Designing a nanobody against a Paracoccus DUF3572 family protein

The target is a DUF3572 family protein from Paracoccus: MTDWTRATEIAHAILLHLADDPELIAQLCTETGLDPADLRATTGDAGFVAAMLDFIAADDRRLLDFAASQGVAPETIARLRQAVEAGFVHP

The starting nanobody, numbered sequentially along its chain: EVQLVESGGGLVQAGGSLGLSCSASGLTVSDALMGWYRQAPGKQREFVARILFDGITDYADTVKGRFTISRDNAKNTVYLQMNSLKPEDTAVYYCSSQELGGPRYWGQGTLVTVSS

The two are predicted to dock like this:
């Protein structure tokens, strides 16, 4: 599995984690500037992956809840986000 | 009114195949997270498969490699192709839709019985 494939899988998992929560989806749209139609249309794109990681890592509760849902350490998610932001993980 | 109508359930021998369909009305299947769940007698409803907006699919470990979810946007229909069926796959199969930040809808279910 490539590092980008892993990042894309995590981004999809983040979307699924948020999908049934109207408040979290509204916060995601506000913080990313994307409306729900944009989120649907860009799912899987590089910008989408970065946006999901940024959103989930920007708030400690979001990060902890998501990491618990995936059975991974929150530090794993935070490191992945930093690597994507720095350009070390890319399409 | 959102309606999800499953069809294709029936009796099939172990090792056989069966295709399920889910016709949607009141929503566009490409605008929702579409999926299949199942409930065996005496058990909780469990996830089977889902298809995301970009067409990426996700499967429960117990069906991976045997089941395939697909979506036909022109027909507003989602499918579940089930191959190499086992008696353990016997359940009522439900189509589900989840709108982003919105409600989840369920179909009526279609019974799949796999005999040995």
């Amino acid at each position: 599995m490539t590092d980008w494939t892993r990042a894309t899988e995590i981004a999809h998992a983040i979307l699924l984690h948020l999908a049934d929560d109207p408040e979290l989806i509204a916060q995601l749209c506000t913080e990313t500037g994307l409306d729900p139609a944009d989120l649907r249309a860009t799912t899987g794109d590089a910008g989408f992956v970065a946006a999901m990681l940024d959103f989930i890592a920007a708030d400690d509760r979001r990060l902890l809840d998501f990491a618990a849902s995936q059975g991974v350490a929150p530090e794993t998610i935070a490191r992945l986000r930093q690597a994507v932001e720095a350009g070390f993980v890319h399409p | 009114e959102v309606q999800l109508v499953e069809s294709g359930g029936g009796l099939v021998q172990a090792g056989g195949s069966l295709g399920l369909s889910c016709s949607a009305s009141g929503l566009t299947v490409s605008d929702a997270l579409m999926g299949w769940y199942r409930q065996a007698p005496g058990k909780q409803r469990e996830f089977v498969a889902r298809i995301l907006f970009d067409g990426i699919t996700d499967y429960a470990d117990t069906v991976k490699g045997r089941f395939t979810i697909s979506r036909d946007n022109a027909k507003n229909t989602v499918y579940l192709q089930m191959n190499s069926l086992k008696p353990e796959d016997t359940a009522v199969y439900y189509c589900s839709s989840q709108e982003l930040g919105g409600p989840r809808y369920w179909g009526q279910g279609t019974l799949v019985t796999v005999s040995s």

Every structure and outcome here is a model's prediction about the interface, and none is a laboratory measurement.

1. Problem: What do V29I in CDR1 and L100I in CDR3 do to the starting nanobody? Solution: The predicted effect is strongly negative. Position 29 has no steady target contact either way. Leu100 rests against the target's Leu15, Ala19 and Leu39, while Ile100 reaches Leu15 and Ile25. The binder's Phe53 and Asp54 also lose contacts. Isoleucine branches closer to the backbone and may fit less well, though the two mutations cannot be separated.

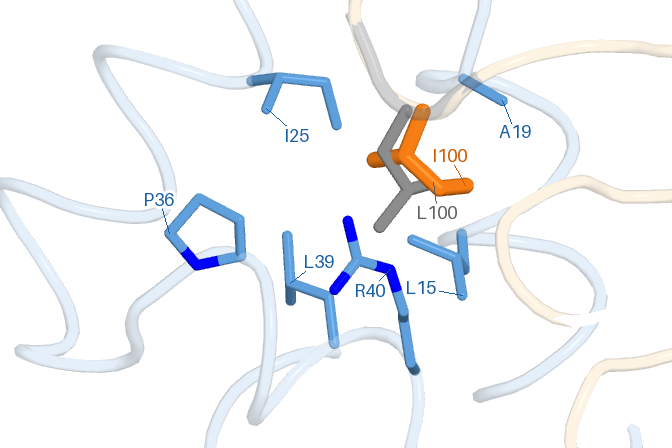
L100I, with the old side chain in gray, the new one in orange, and target residues including Leu15, Ala19, Ile25 and Leu39 in blue. These views use one predicted model apiece and draw its polar contacts as dashes; only those that persist from model to model count as bonds in the text.

2. Problem: How does L100M fare on its own? Solution: Its predicted effect is sharply negative, and the model cannot place the binder with confidence. Methionine is hydrophobic but unbranched and flexible, so this patch may need leucine's shape as well as its greasiness.

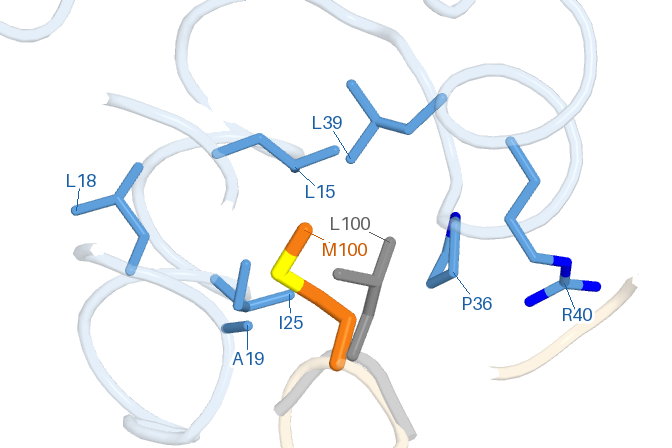
L100M overlaid on the earlier pose, near the target's Leu15, Ala19 and Leu39.

3. Problem: What happens with D31N in CDR1 and L52F in CDR2? Solution: The predicted effect is positive, and this becomes the working design. Asn31 still lies against the target's Arg40, with a hydrogen bond replacing the salt bridge. Phe52, like leucine, contacts the target's His12 and Leu16. Elsewhere, the binder's Asp54 gains packing against His12 and its Leu33 eases off Leu16. A broad ring may cover this helix better, but this design cannot divide the credit.

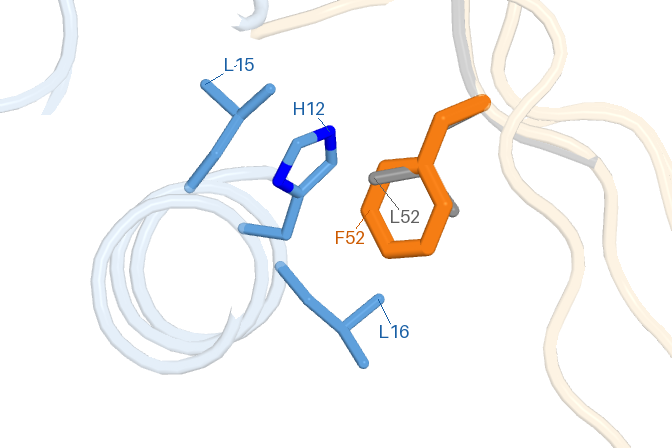
L52F beside the target's His12, Leu15 and Leu16.

4. Problem: What comes of R50Y in CDR2? Solution: The model predicts a large negative effect. Both side chains touch the target's Leu16, but the hydrogen bonds shift. The binder's Asp54 trades its bond with His12 for bonds with Thr43 and the Gly44 backbone, and Asn31 loses its bond with Arg40. The rigid ring may nudge the binder out of position.

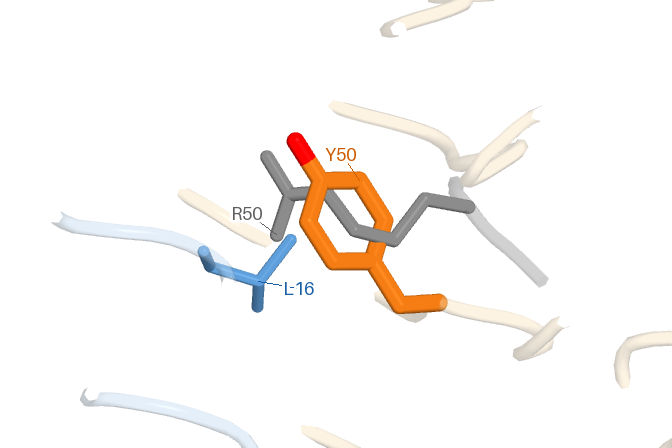
R50Y next to the target's Leu16.

5. Problem: How does the interface respond to I56F in CDR2? Solution: Here the predicted effect is positive, so Phe56 joins Asn31 and Phe52 in the working design. Ile56 touches only the target's His12, whereas Phe56 also reaches Glu9, one helical turn away. The larger, flat side chain probably covers more of the helix.

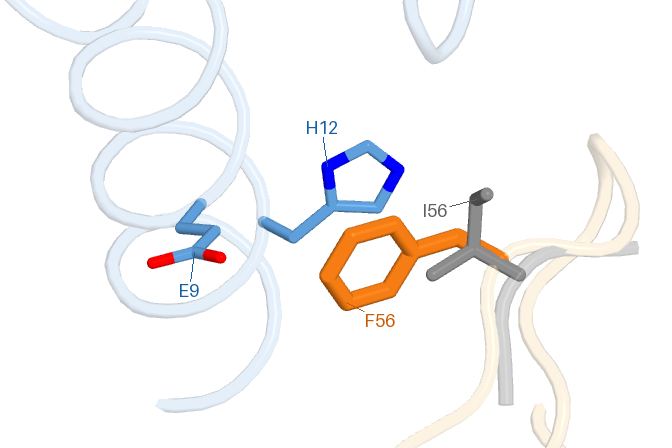
I56F with the target's Glu9 and His12.

6. Problem: What do F56D and the CDR3 mutation E99G do together? Solution: Their predicted effect is heavily negative, with no reliable pose. Aspartate removes the ring that lies on the target's Glu9 and His12 and could repel Glu9. Glu99 only grazes the target's Ala19, but glycine there could loosen the loop. Either mutation may be responsible.

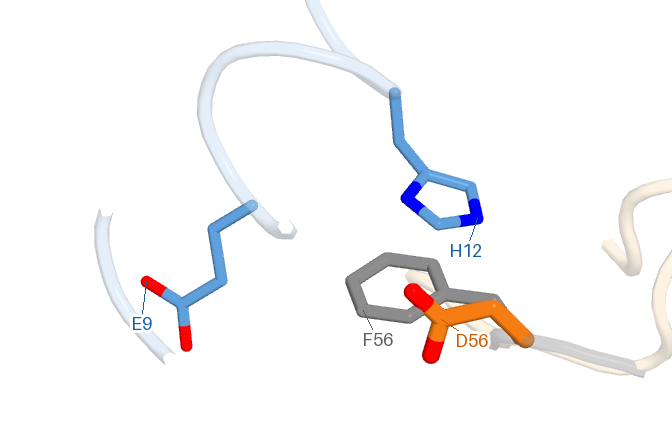
F56D overlaid on the earlier pose, by the target's Glu9 and His12.

7. Problem: What is the result of pairing D54L with L100F? Solution: The predicted effect is strongly negative, and the binder's placement is uncertain. Leucine cannot make Asp54's hydrogen bond to the target's His12. Phenylalanine may be too bulky for the site where Leu100 now meets the target's Leu15, Ala19, Ile25 and Leu39. Neither explanation is tested separately.

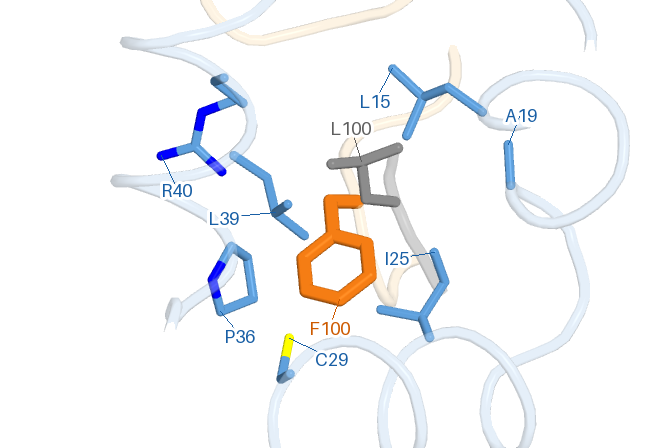
L100F overlaid on the earlier pose, among the target's Leu15, Ala19, Ile25 and Leu39.

8. Problem: How do F53Y in CDR2 and G101F in CDR3 fare? Solution: The pair has a large negative predicted effect. Tyr53 keeps the target's Leu15 and Arg40 but loses Thr43. Phe101 reaches the target's Pro22, Ile25 and Pro36, but Gly101's backbone hydrogen bond with Ala19 disappears. The new packing may not make up for these losses.

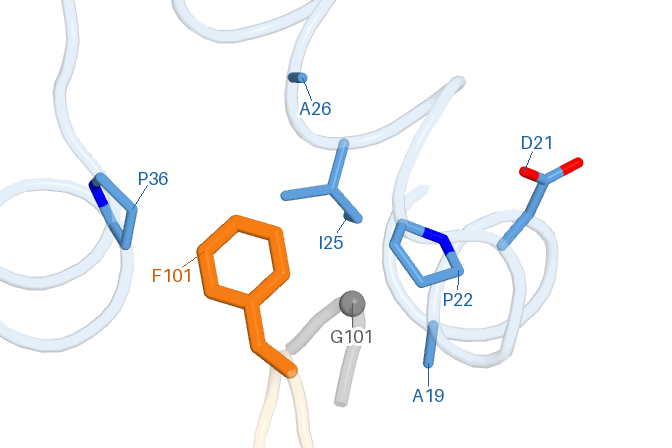
G101F near the target's Ala19, Pro22, Ile25 and Pro36.

9. Problem: What if F52L restores the original leucine? Solution: The predicted effect is negative. Leu52 still contacts the target's His12 and Leu16, but the neighboring Phe53 loses the target's Thr43. This single mutation supports a role for Phe52 in the gain of design 3, perhaps through a fuller fit against the helix.

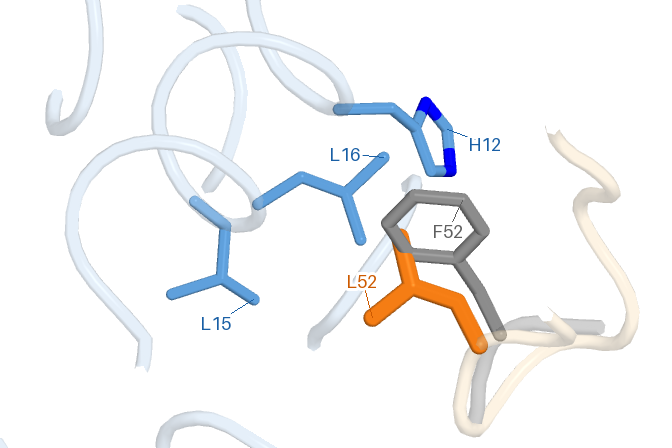
F52L alongside the target's His12, Leu15 and Leu16.

10. Problem: What follows from G101M and G102V in CDR3? Solution: The prediction is a sharply negative effect. Met101 touches the target's Ile25, but the backbone bond with Ala19 is gone, and Val102 makes no lasting contact. The binder's Leu100 slips from Leu15 and Ile25 toward Pro36. Glycine allows backbone angles that other residues resist, so replacing both may reshape the loop.

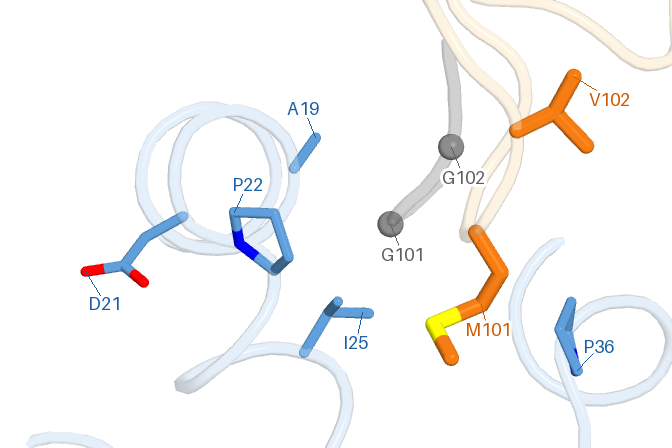
G101M and G102V near the target's Ala19, Pro22 and Ile25.

11. Problem: What does F53Y do by itself? Solution: It has a negative predicted effect. Both rings contact the target's Leu15, Arg40 and Thr43, so the contacts do not explain the result. The drop is smaller than in design 8, suggesting that G101F adds a cost of its own there.

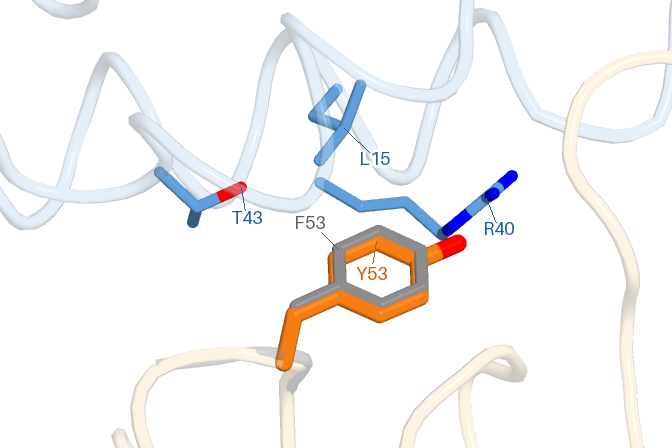
F53Y with the target's Leu15, Arg40 and Thr43.

12. Problem: How does the same swap play out as F52Y? Solution: The effect is predicted to be negative. Tyr52 keeps the target's His12 but loses Leu16. Its polar hydroxyl may sit poorly on this partly hydrophobic surface and shift the ring.

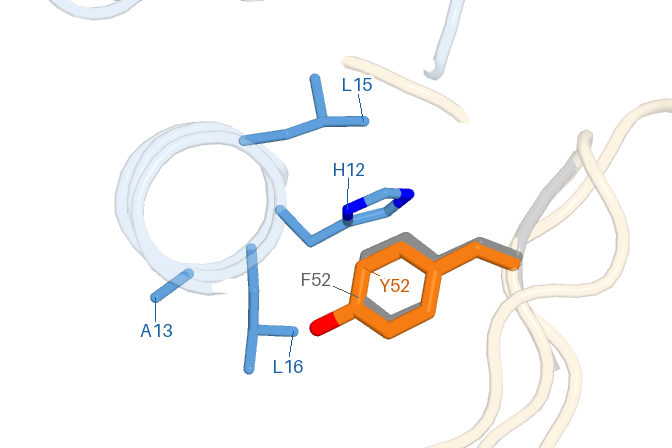
F52Y near the target's His12 and Leu16.

13. Problem: What about F52H? Solution: The predicted effect is strongly negative. His52 likewise holds the target's His12 and loses Leu16. Histidine is both smaller and more polar than phenylalanine, which may explain why it fares worse than either leucine or tyrosine.

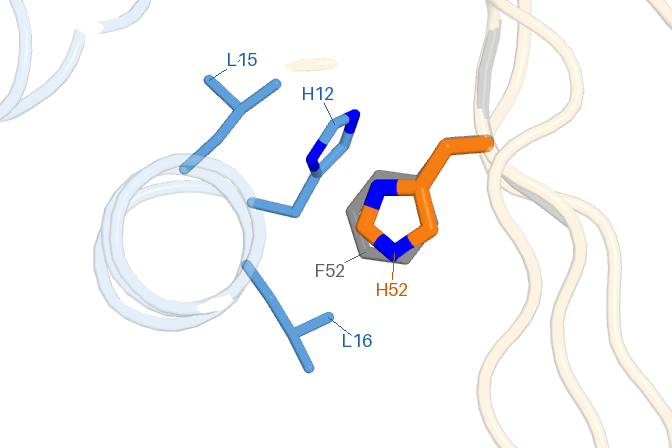
F52H by the target's His12, Leu15 and Leu16.

14. Problem: What does Q98V change in CDR3? Solution: The predicted effect is heavily negative, and the binder adopts a different pose. Gln98 lies against the target's Ala19 and Asp20, while Val98 ends up at the target's Leu64. A long, polar side chain probably suits that helix end better than a short, branched one.

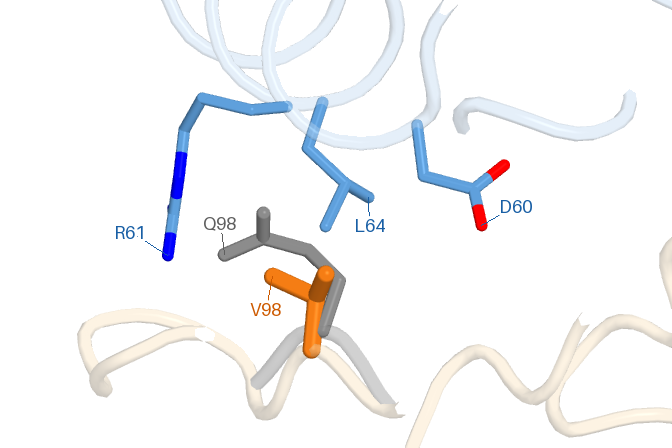
Q98V with the earlier binder overlaid on the new pose, near the target's Asp60, Arg61 and Leu64.

15. Problem: How does L33F in CDR1 fare? Solution: A negative effect is predicted. Leu33 only brushes the target's Leu16 and Ala19, whereas Phe33 presses against both and Leu15. The binder's Leu100 also gains the target's Pro36. These added contacts do not account for the decline, though crowding is possible.

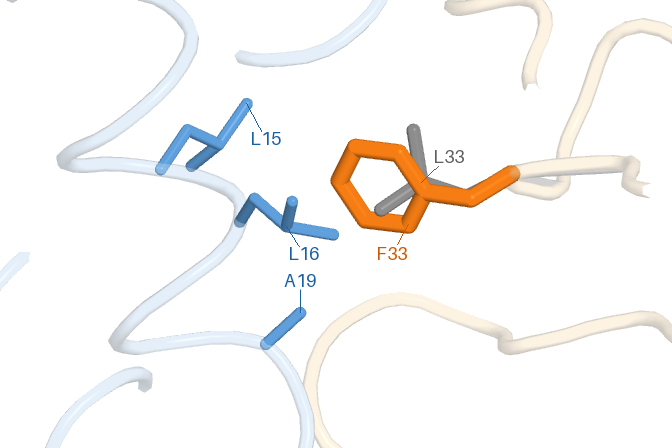
L33F beside the target's Leu15, Leu16 and Ala19.

16. Problem: What happens when F52W is combined with G101S? Solution: The predicted effect is large and negative. Trp52 adds the target's Leu15 to His12 and Leu16, while the binder's Phe53 loses Leu15, hinting at competition for space. Ser101 makes only glancing contacts and lacks the backbone bond with the target's Ala19. Both mutations may contribute.

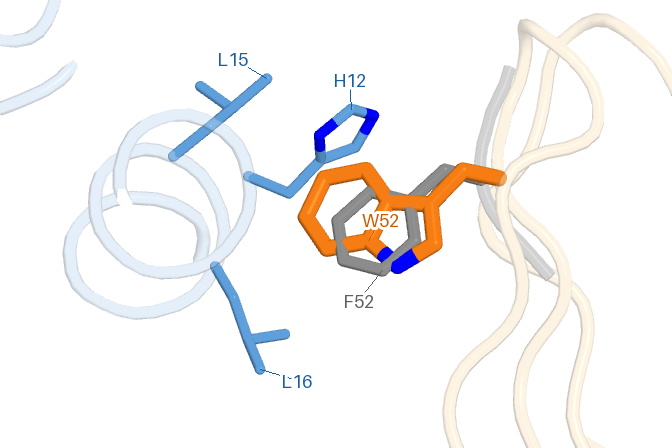
F52W with the target's His12, Leu15 and Leu16.

17. Problem: What if F52L and F56I restore both original residues? Solution: The predicted effect is strongly negative. Leu52 loses the target's Leu16, Ile56 loses Glu9, and the binder's Asp54 no longer packs against His12. The drop exceeds that of F52L alone, consistent with each ring contributing.

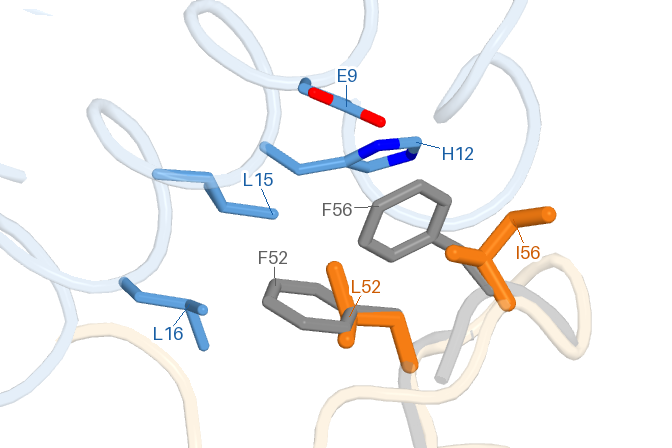
F52L and F56I along the target's Glu9, His12, Leu15 and Leu16.

18. Problem: What do D54E and F56I do together? Solution: Their predicted effect is sharply negative. Glu54 hydrogen bonds to the target's His12 and Thr43 but gives up packing against His12. Ile56 loses the target's Glu9, and the binder's Phe53 loses Leu15. Because F56I undoes an earlier gain, the longer acid's share is unclear.

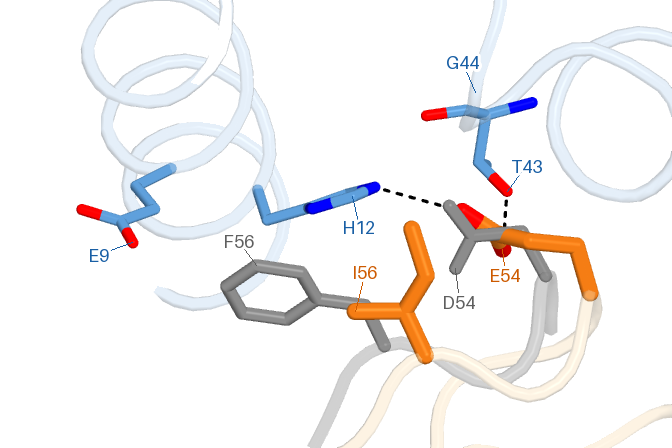
D54E and F56I near the target's Glu9, His12, Thr43 and Gly44.

The best overall is design 5, which carries D31N, L52F and I56F. Its interface is modelled with confidence, and its predicted effect relative to the start is strongly positive.

Its sequence is: EVQLVESGGGLVQAGGSLGLSCSASGLTVSNALMGWYRQAPGKQREFVARIFFDGFTDYADTVKGRFTISRDNAKNTVYLQMNSLKPEDTAVYYCSSQELGGPRYWGQGTLVTVSS

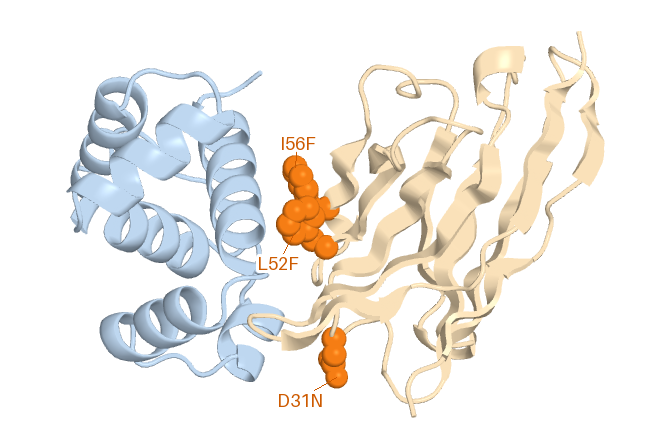
The final complex, with the target in pale blue, the binder in pale orange and the side chains that differ from the start as orange spheres.

What does this target want from a binder? The predictions favor phenylalanine at three CDR2 positions: 52 on the target's His12 and Leu16, 53 on Leu15, Arg40 and Thr43, and 56 on Glu9 and His12. Around them, the best design keeps Asp54 hydrogen bonded to His12 and Arg50 against Leu16. Asn31 bonds to the target's Arg40, although its advantage over aspartate is not isolated.

In CDR3, the predictions favor polar Gln98 beside the target's Ala19 and Asp20, Leu100 in the hydrophobic patch of Leu15, Ala19, Ile25 and Leu39, and Gly101 with its backbone bond to Ala19.

They disfavor polar rings at binder positions 52 and 53, tyrosine at 50, phenylalanine at 33, valine at 98 and methionine at 100. Every design that replaces Asp54 or Gly101, or puts isoleucine or phenylalanine at 100, also fares poorly, though each carries a second mutation.